Interviewer: We have a nanobody and its target, a thioredoxin domain-containing protein from Agaricomycetidae.

The target sequence is: MPIRTLEKPNLSELVGVPEKYIIFYSSVVDGELWCPHCRNVENRVRDTFSGADAPALLVVYVGDRPSWKTPEAAYRKAPWSVTGVPTLIKLDSEGKEVARVTAEKILEEVDELIR

The starting design is: QVQLVESGGGLVQPGGSLRLSCAASGSSISDLDMGWYRQAPGKQRELVAHIDYDGDTNYADSVKGRFTISRDNAKNTVYLQMNSLKPEDTAVYYCNEGDYVIDGGNIVLVRPYYSWGQGTQVTVSS

Computed backbone of the complex, before any changes:
């Protein structure tokens, strides 16, 4: 399945998305994700969601460090209430959050999450 | 995963100084936003000092001008220099990585990343 990305923070772009898996990453700064926790999981996530039978994944970049480090950061607000990156969220068939896994726990839990 | 070990605490008289060390192992902390926290008996743990990956620092009002956070990335270590110590500084001190938010130049939200270690006891008493 293709992995779709949203590069600019915009809450409206997440309303009614067809993907049932959303991962929030730090944005790319100087050629890499600025958060090392995001870098640590990136390849494993890509490999997991690139398979022919993998579910659809939406990758959402939260902004650069200055943008993320403010209370106005878009995805810190409801409904997503992201408190750190990376955060992988599973949605049900109606688009409601049923699970989230953060940071390097993603490496341990992503296979079970997508079953 | 990073393991963090605090050291350098002890018993000191009011007005004295201590330097705490937070030694990391398992992976580098050079890209991490690190902080020192403290917990006195019967009180909640509070952030006292924070240093981000590029060296910007923030302090709780209660320690400004007396405490200095620093890092030595070559040694994978964060330090807290504590000067002009007061009995109110008596606590167990912990280090951790934190996701934080700045509003108007003040830290308004810190979410610690790791489980807390054993910490290092600082006791300020005559």
């Amino acid at each position: 399945m293709p992995i779709r990305t949203l590069e600019k923070p915009n809450l409206s772009e997440l309303v009614g998305v067809p993907e049932k898996y959303i991962i929030f990453y730090s944005s790319v700064v100087d050629g890499e994700l600025w958060c090392p926790h995001c870098r640590n999981v990136e390849n494993r996530v890509r490999d997991t969601f690139s398979g022919a039978d993998a579910p659809a994944l939406l990758v959402v970049y939260v902004g650069d460090r200055p943008s993320w480090k403010t209370p106005e950061a878009a995805y810190r607000k409801a409904p997503w209430s992201v408190t750190g990156v990376p955060t992988l969220i599973k949605l049900d068939s109606e688009g409601k959050e049923v699970a989230r896994v953060t940071a390097e726990k993603i490496l341990e839990e992503v296979d079970e999450l997508i079953r | 995963q990073v393991q963090l070990v605090e050291s350098g605490g002890g018993l000191v008289q009011p007005g004295g100084s201590l330097r705490l060390s937070c030694a990391a192992s398992g992976s580098s902390i050079s890209d991490l936003d690190m902080g020192w926290y403290r917990q006195a008996p019967g009180k909640q743990r509070e952030l006292v000092a924070h240093i981000d990956y590029d060296g910007d620092t923030n302090y709780a009002d209660s320690v400004k001008g007396r405490f200095t956070i620093s890092r030595d990335n070559a040694k994978n270590t964060v330090y807290l220099q504590m000067n002009s110590l007061k009995p109110e500084d008596t606590a167990v001190y912990y280090c951790n990585e934190g996701d934080y938010v700045i509003d108007g130049g003040n830290i308004v939200l810190v979410r610690p990343y790791y489980s807390w270690g054993q910490g290092t006891q600082v006791t300020v008493s005559s």

How does it sit on the target?

Designer: Every structure and binding effect here is inferred by computation, not measured. Numbering is sequential along each chain, not by an antibody scheme.

The binder sets acidic side chains against a basic surface. In CDR1, D31 forms a salt bridge with the target's R39, and D33 with its R65 and K69. In CDR3, D99 pairs with the target's K69 and R76, while E97 hydrogen-bonds to its H37. The binder's Y53, Y100, V101 and Y113 add packing.

Interviewer: Does D33Y/Y100D favour binding or disfavour it?

Designer: It is predicted to disfavour it strongly. The substitutions remove the carboxylate bridging the target's R65 and K69, and the ring resting on K69. No reliable pose emerges, so the new contacts are unknown, and neither substitution can be blamed alone.

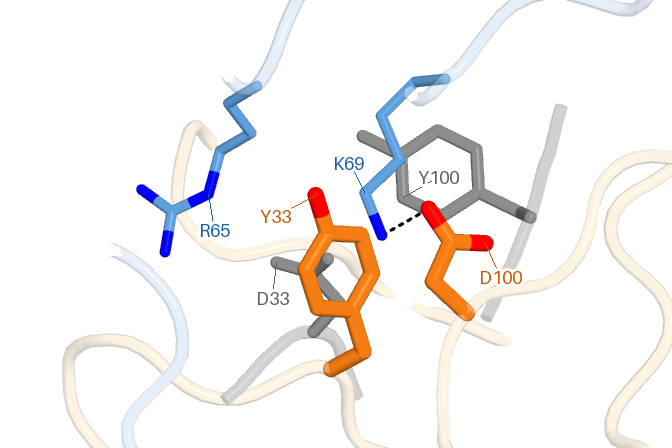
D33Y/Y100D beside the target's R65 and K69, with old side chains gray, new ones orange and target residues blue. Only one of the repeated predictions is pictured each time, with dashes for its possible hydrogen bonds; some don't hold up in repeat predictions, and the text doesn't count them.

Interviewer: How would binding shift with V101E?

Designer: It would likely weaken. This CDR3 valine lies against the target's K69, T70, P71 and R76. The variant cannot be placed with confidence, but I infer that the spot suits compact nonpolar packing better than a charge, despite its basic neighbours.

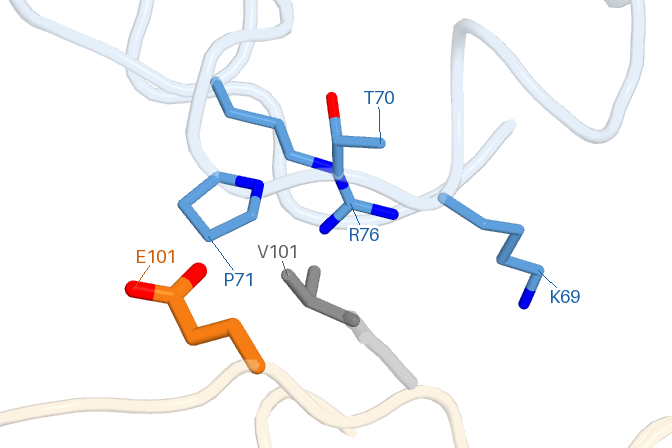
V101E with the target's K69, T70, P71 and R76.

Interviewer: Is D33N/D99G a stronger or weaker binder than the starting design?

Designer: Much weaker, by prediction, and its pose is uncertain. Asparagine keeps roughly aspartate's shape without the charge, and glycine has no side chain. Neither can replace the salt bridges to the target's R65, K69 and R76, which suggests that these collectively anchor the binder.

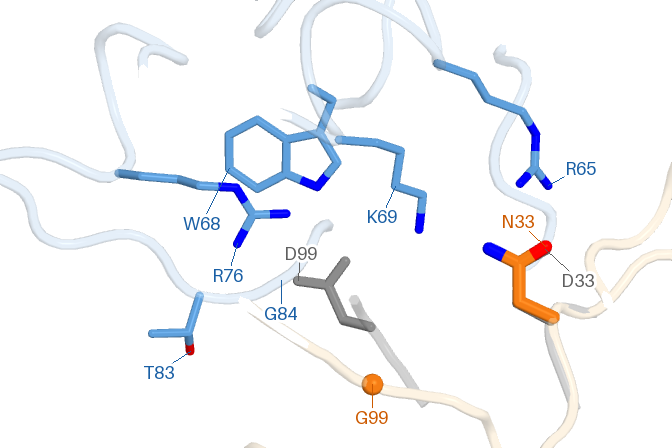
D33N/D99G laid onto the earlier design's pose, with the target's R65, W68, K69 and R76.

Interviewer: Does Y113E hold onto the target as well as before?

Designer: Yes, about as well in the model, so the starting design remains the current lead. The CDR3 tyrosine packs against the target's H37 and A103, whereas glutamate finds no lasting partner. The binder's neighbouring Y114 may compensate by meeting H37 and hydrogen-bonding to the target's V85 backbone. Its D99 also gains a hydrogen bond to the target's W68.

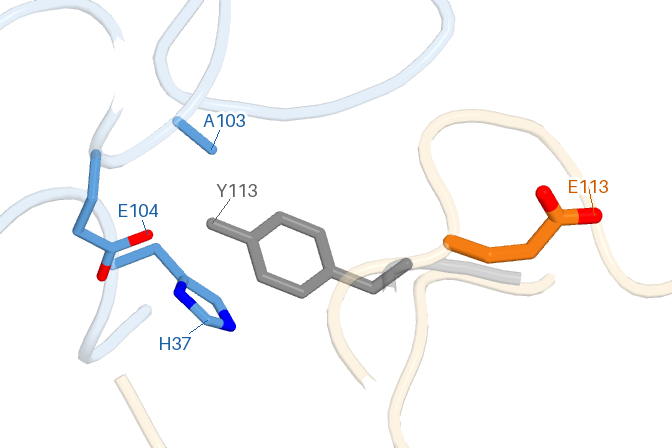
Y113E with the target's H37, A103 and E104.

Interviewer: Does I102K/R111H work for binding or against it?

Designer: Strongly for it, the prediction says, and this becomes the current lead. Both CDR3 positions keep their roles: 102 makes a backbone-to-backbone hydrogen bond with the target's K69, and 111 rests on its T83. The binder's D99 gains a hydrogen bond to the target's W68, but that also appears with Y113E, without a net benefit. The contacts don't explain so large a gain, or which substitution supplies it.

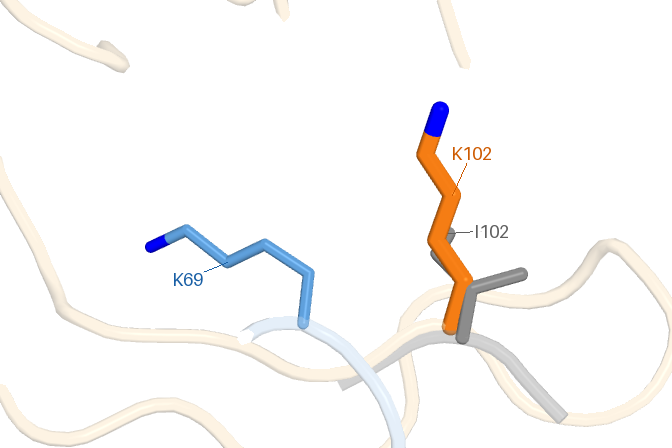
I102K with the target's K69.

Interviewer: What happens to binding if that lead takes on H111P?

Designer: It is expected to weaken. Packing on the target's T83 gives way to a hydrogen bond from the binder's backbone. The binder's Y113 also loses its packing on the target's H37 and its bond to the V85 backbone. Proline's rigidity may reshape this stretch of CDR3.

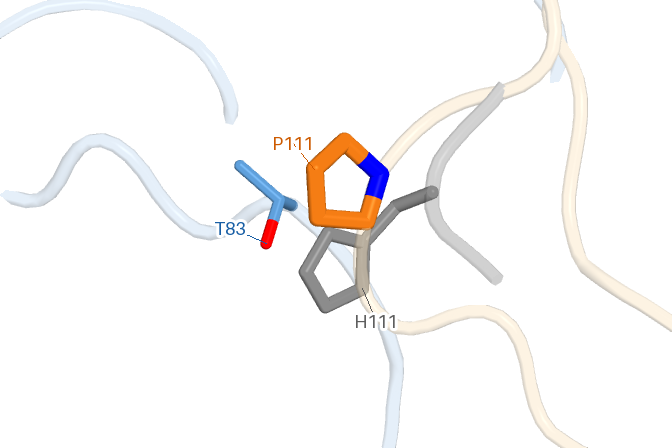
H111P with the target's T83.

Interviewer: Is Y100N/K102H stronger or weaker than the current lead?

Designer: Far weaker, as modelled. Histidine preserves the backbone bond to the target's K69, but asparagine hardly reaches that lysine, where tyrosine packs against it. The binder's D33 also loses its salt bridge to the target's R65. I suspect the missing ring, though this design doesn't separate the substitutions.

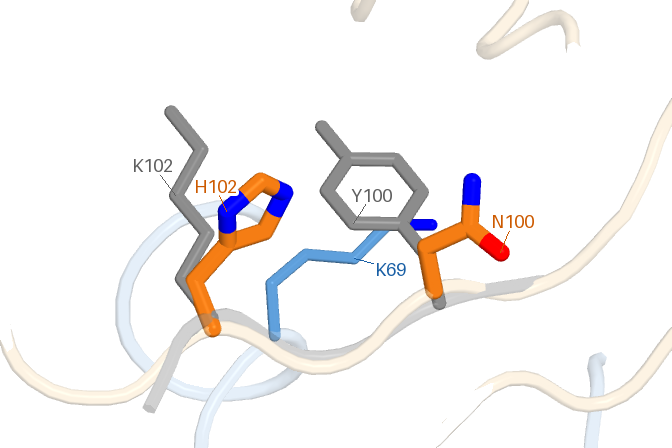
Y100N/K102H with the target's K69.

Interviewer: Does D99E/Y100K keep the same hold on the target?

Designer: No, its predicted hold is much poorer. Glutamate retains the bonds to the target's W68 and R76, but loses the K69 salt bridge and the packing on G84. Lysine at 100 only grazes K69, a like charge, and the binder's D33 again parts from the target's R65. Both the acid's extra length and the ring's loss could contribute.

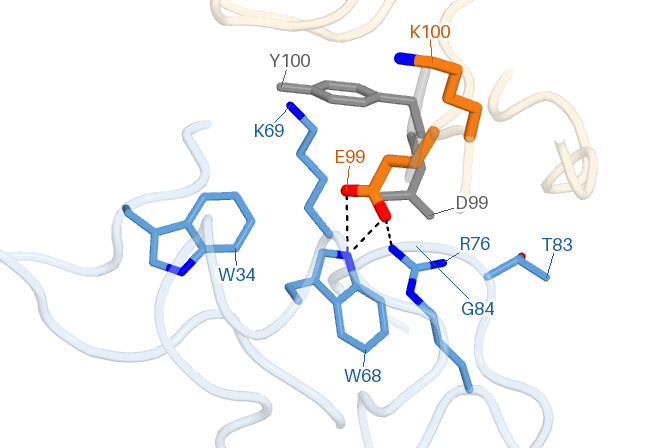
D99E/Y100K with the target's W68, K69, R76 and G84.

Interviewer: Does Y53R favour or disfavour binding?

Designer: It favours it in the model, and joins the current lead. This CDR2 arginine still packs on the target's R65 and adds a hydrogen bond to its W34 backbone. The binder's Y100 gains a hydrogen bond to R65, although its L32 leaves the target's P36. The new bonds presumably outweigh the repulsion between the arginines, which nearby binder acids may soften.

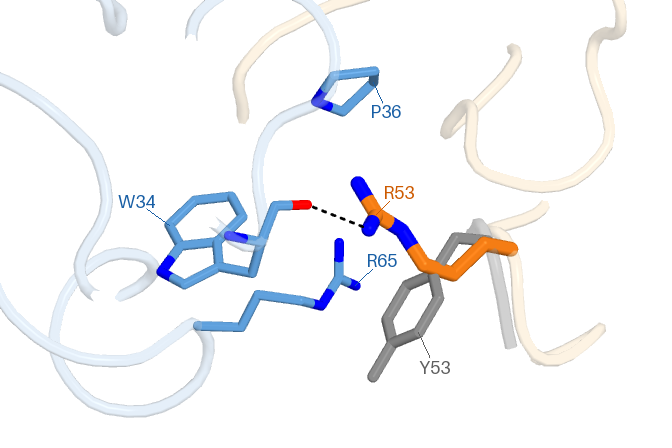
Y53R with the target's W34, P36 and R65.

Interviewer: How would binding respond to D31E/H111T?

Designer: It would probably strengthen, so both substitutions carry forward. Glutamate keeps the packing on the target's P36 and the salt bridge with R39, while approaching its like-charged E32. Threonine sits against the target's T83 as histidine does, and the binder's Y114 loses contact with the target's H37. These contacts offer no clear reason for the gain.

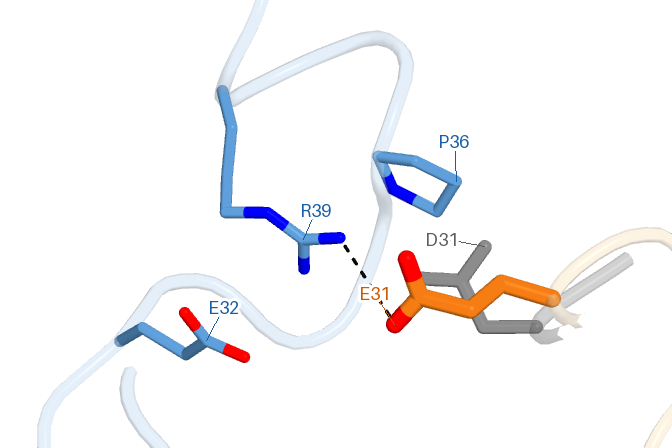
D31E with the target's E32, P36 and R39.

Interviewer: Does Y100I make a stronger or weaker binder than this lead?

Designer: A weaker one, by prediction. Isoleucine cannot make tyrosine's hydrogen bond to the target's R65 and scarcely meets K69. The binder's D99 also comes away from the target's T83 and G84, and its K102 loses the backbone bond to K69. With position 100 changed alone, hydrophobicity looks insufficient: the tyrosine seems to help seat the surrounding loop.

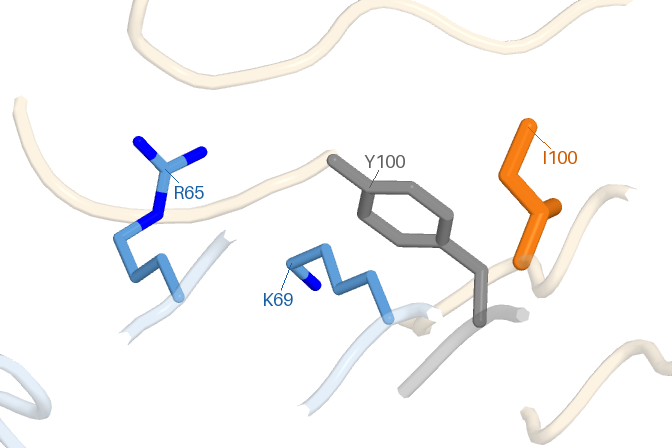
Y100I with the target's R65 and K69.

Interviewer: Does R53Y/V110Y hold on as well as the current lead?

Designer: No, it is computed to hold far less well. Tyrosine at 53 still meets the target's R65 but lacks the bond to its W34 backbone. The binder's D54 loses a salt bridge to R65, and its Y100 loses both R65 and K69. Position 110 in CDR3 has no stable target contact with either side chain. This fits a preference for arginine at 53, though V110Y may act indirectly.

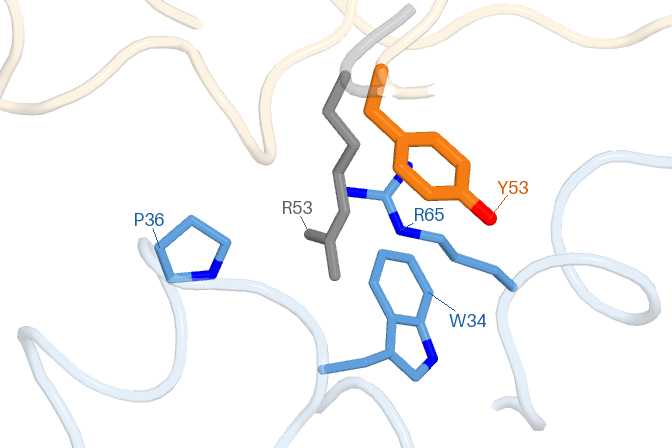
R53Y with the target's W34, P36 and R65.

Interviewer: Does E31D/G104D help binding or hinder it?

Designer: It hinders it, according to the prediction. Aspartate at 31 keeps the contacts with the target's P36 and R39, and CDR3 position 104 has no persistent partner before or after. Losing glycine's flexibility might matter, but the contacts leave the result unexplained.

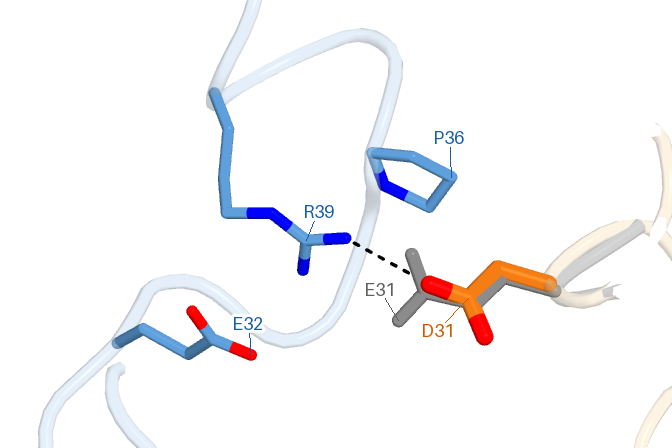
E31D with the target's E32, P36 and R39.

Interviewer: And how would binding shift with E31D/G98A?

Designer: It would probably not shift, and the current lead stays. Aspartate again meets the target's P36 and R39, while neither glycine nor alanine at CDR3 position 98 steadily touches the target. The binder's Y114 regains the target's H37. Either acid may therefore serve at 31, unless the substitutions offset each other.

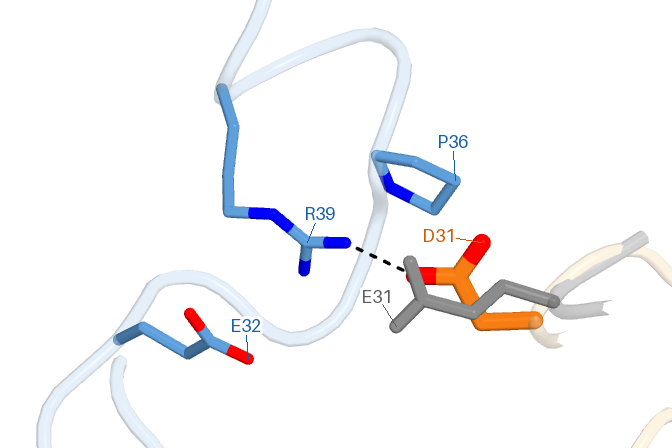
E31D beside the target's E32, P36 and R39.

Interviewer: Is E31D/V110Y stronger or weaker than the current lead?

Designer: Weaker, in the model. Position 31 keeps its packing and salt bridge, and 110 still makes no lasting contact, so the cause isn't evident. Both designs containing V110Y fare worse, hinting that a bulky ring disturbs the loop, but neither isolates it.

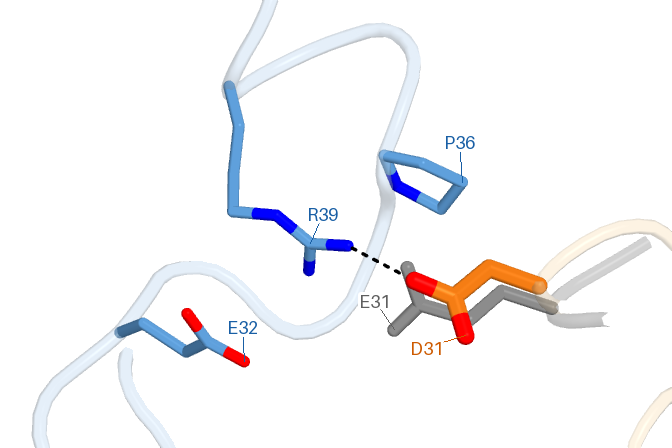
E31D near the target's E32, P36 and R39.

Interviewer: Does E31N/D99E still hold the target as well?

Designer: No, it is predicted to hold much less well. Neutral asparagine loses the salt bridge to the target's R39 and only brushes P36. Glutamate at 99 keeps the target's W68 and R76 but gives up K69, T83 and G84, and the binder's Y100 loses its bond to the target's R65. Both designs with D99E lose the K69 bridge, suggesting that length matters as well as charge.

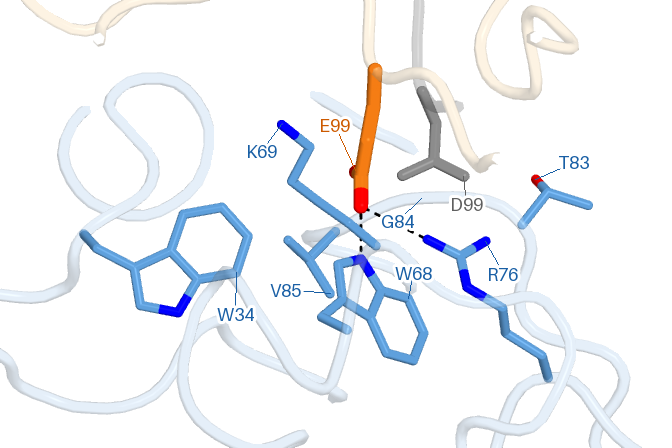
D99E with the target's W68, K69, R76, T83 and G84.

Interviewer: Which design is best overall?

Designer: The one carrying D31E/Y53R/I102K/R111T relative to the start. It is predicted to bind far better, with a confidently modelled interface.

Its sequence is: QVQLVESGGGLVQPGGSLRLSCAASGSSISELDMGWYRQAPGKQRELVAHIDRDGDTNYADSVKGRFTISRDNAKNTVYLQMNSLKPEDTAVYYCNEGDYVKDGGNIVLVTPYYSWGQGTQVTVSS

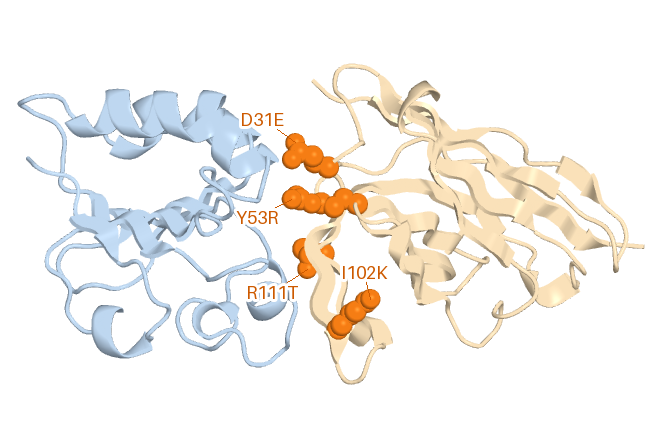
The final complex, with the target pale blue, the binder pale orange and side chains that differ from the start as orange spheres.

Interviewer: What does this target want from a binder?

Designer: The predictions favour acids facing its basic residues: an acid at binder position 31 for R39, aspartate at 33 for R65 and K69, and aspartate at 99 for K69 and R76. Around these, they favour arginine at 53 to reach the target's W34 backbone, tyrosine at 100 to combine packing with hydrogen bonding, and compact, nonpolar valine at 101. Lysine at 102 and histidine or threonine at 111 feature in the improved designs, though their individual shares are unknown.

The predictions argue against neutralising those acids, lengthening 99 or adding bulk at 110, although that evidence comes from paired substitutions. Single substitutions argue against isoleucine at 100, glutamate at 101 and proline at 111. Even on this basic surface, an acid seems to help only where its position and reach fit.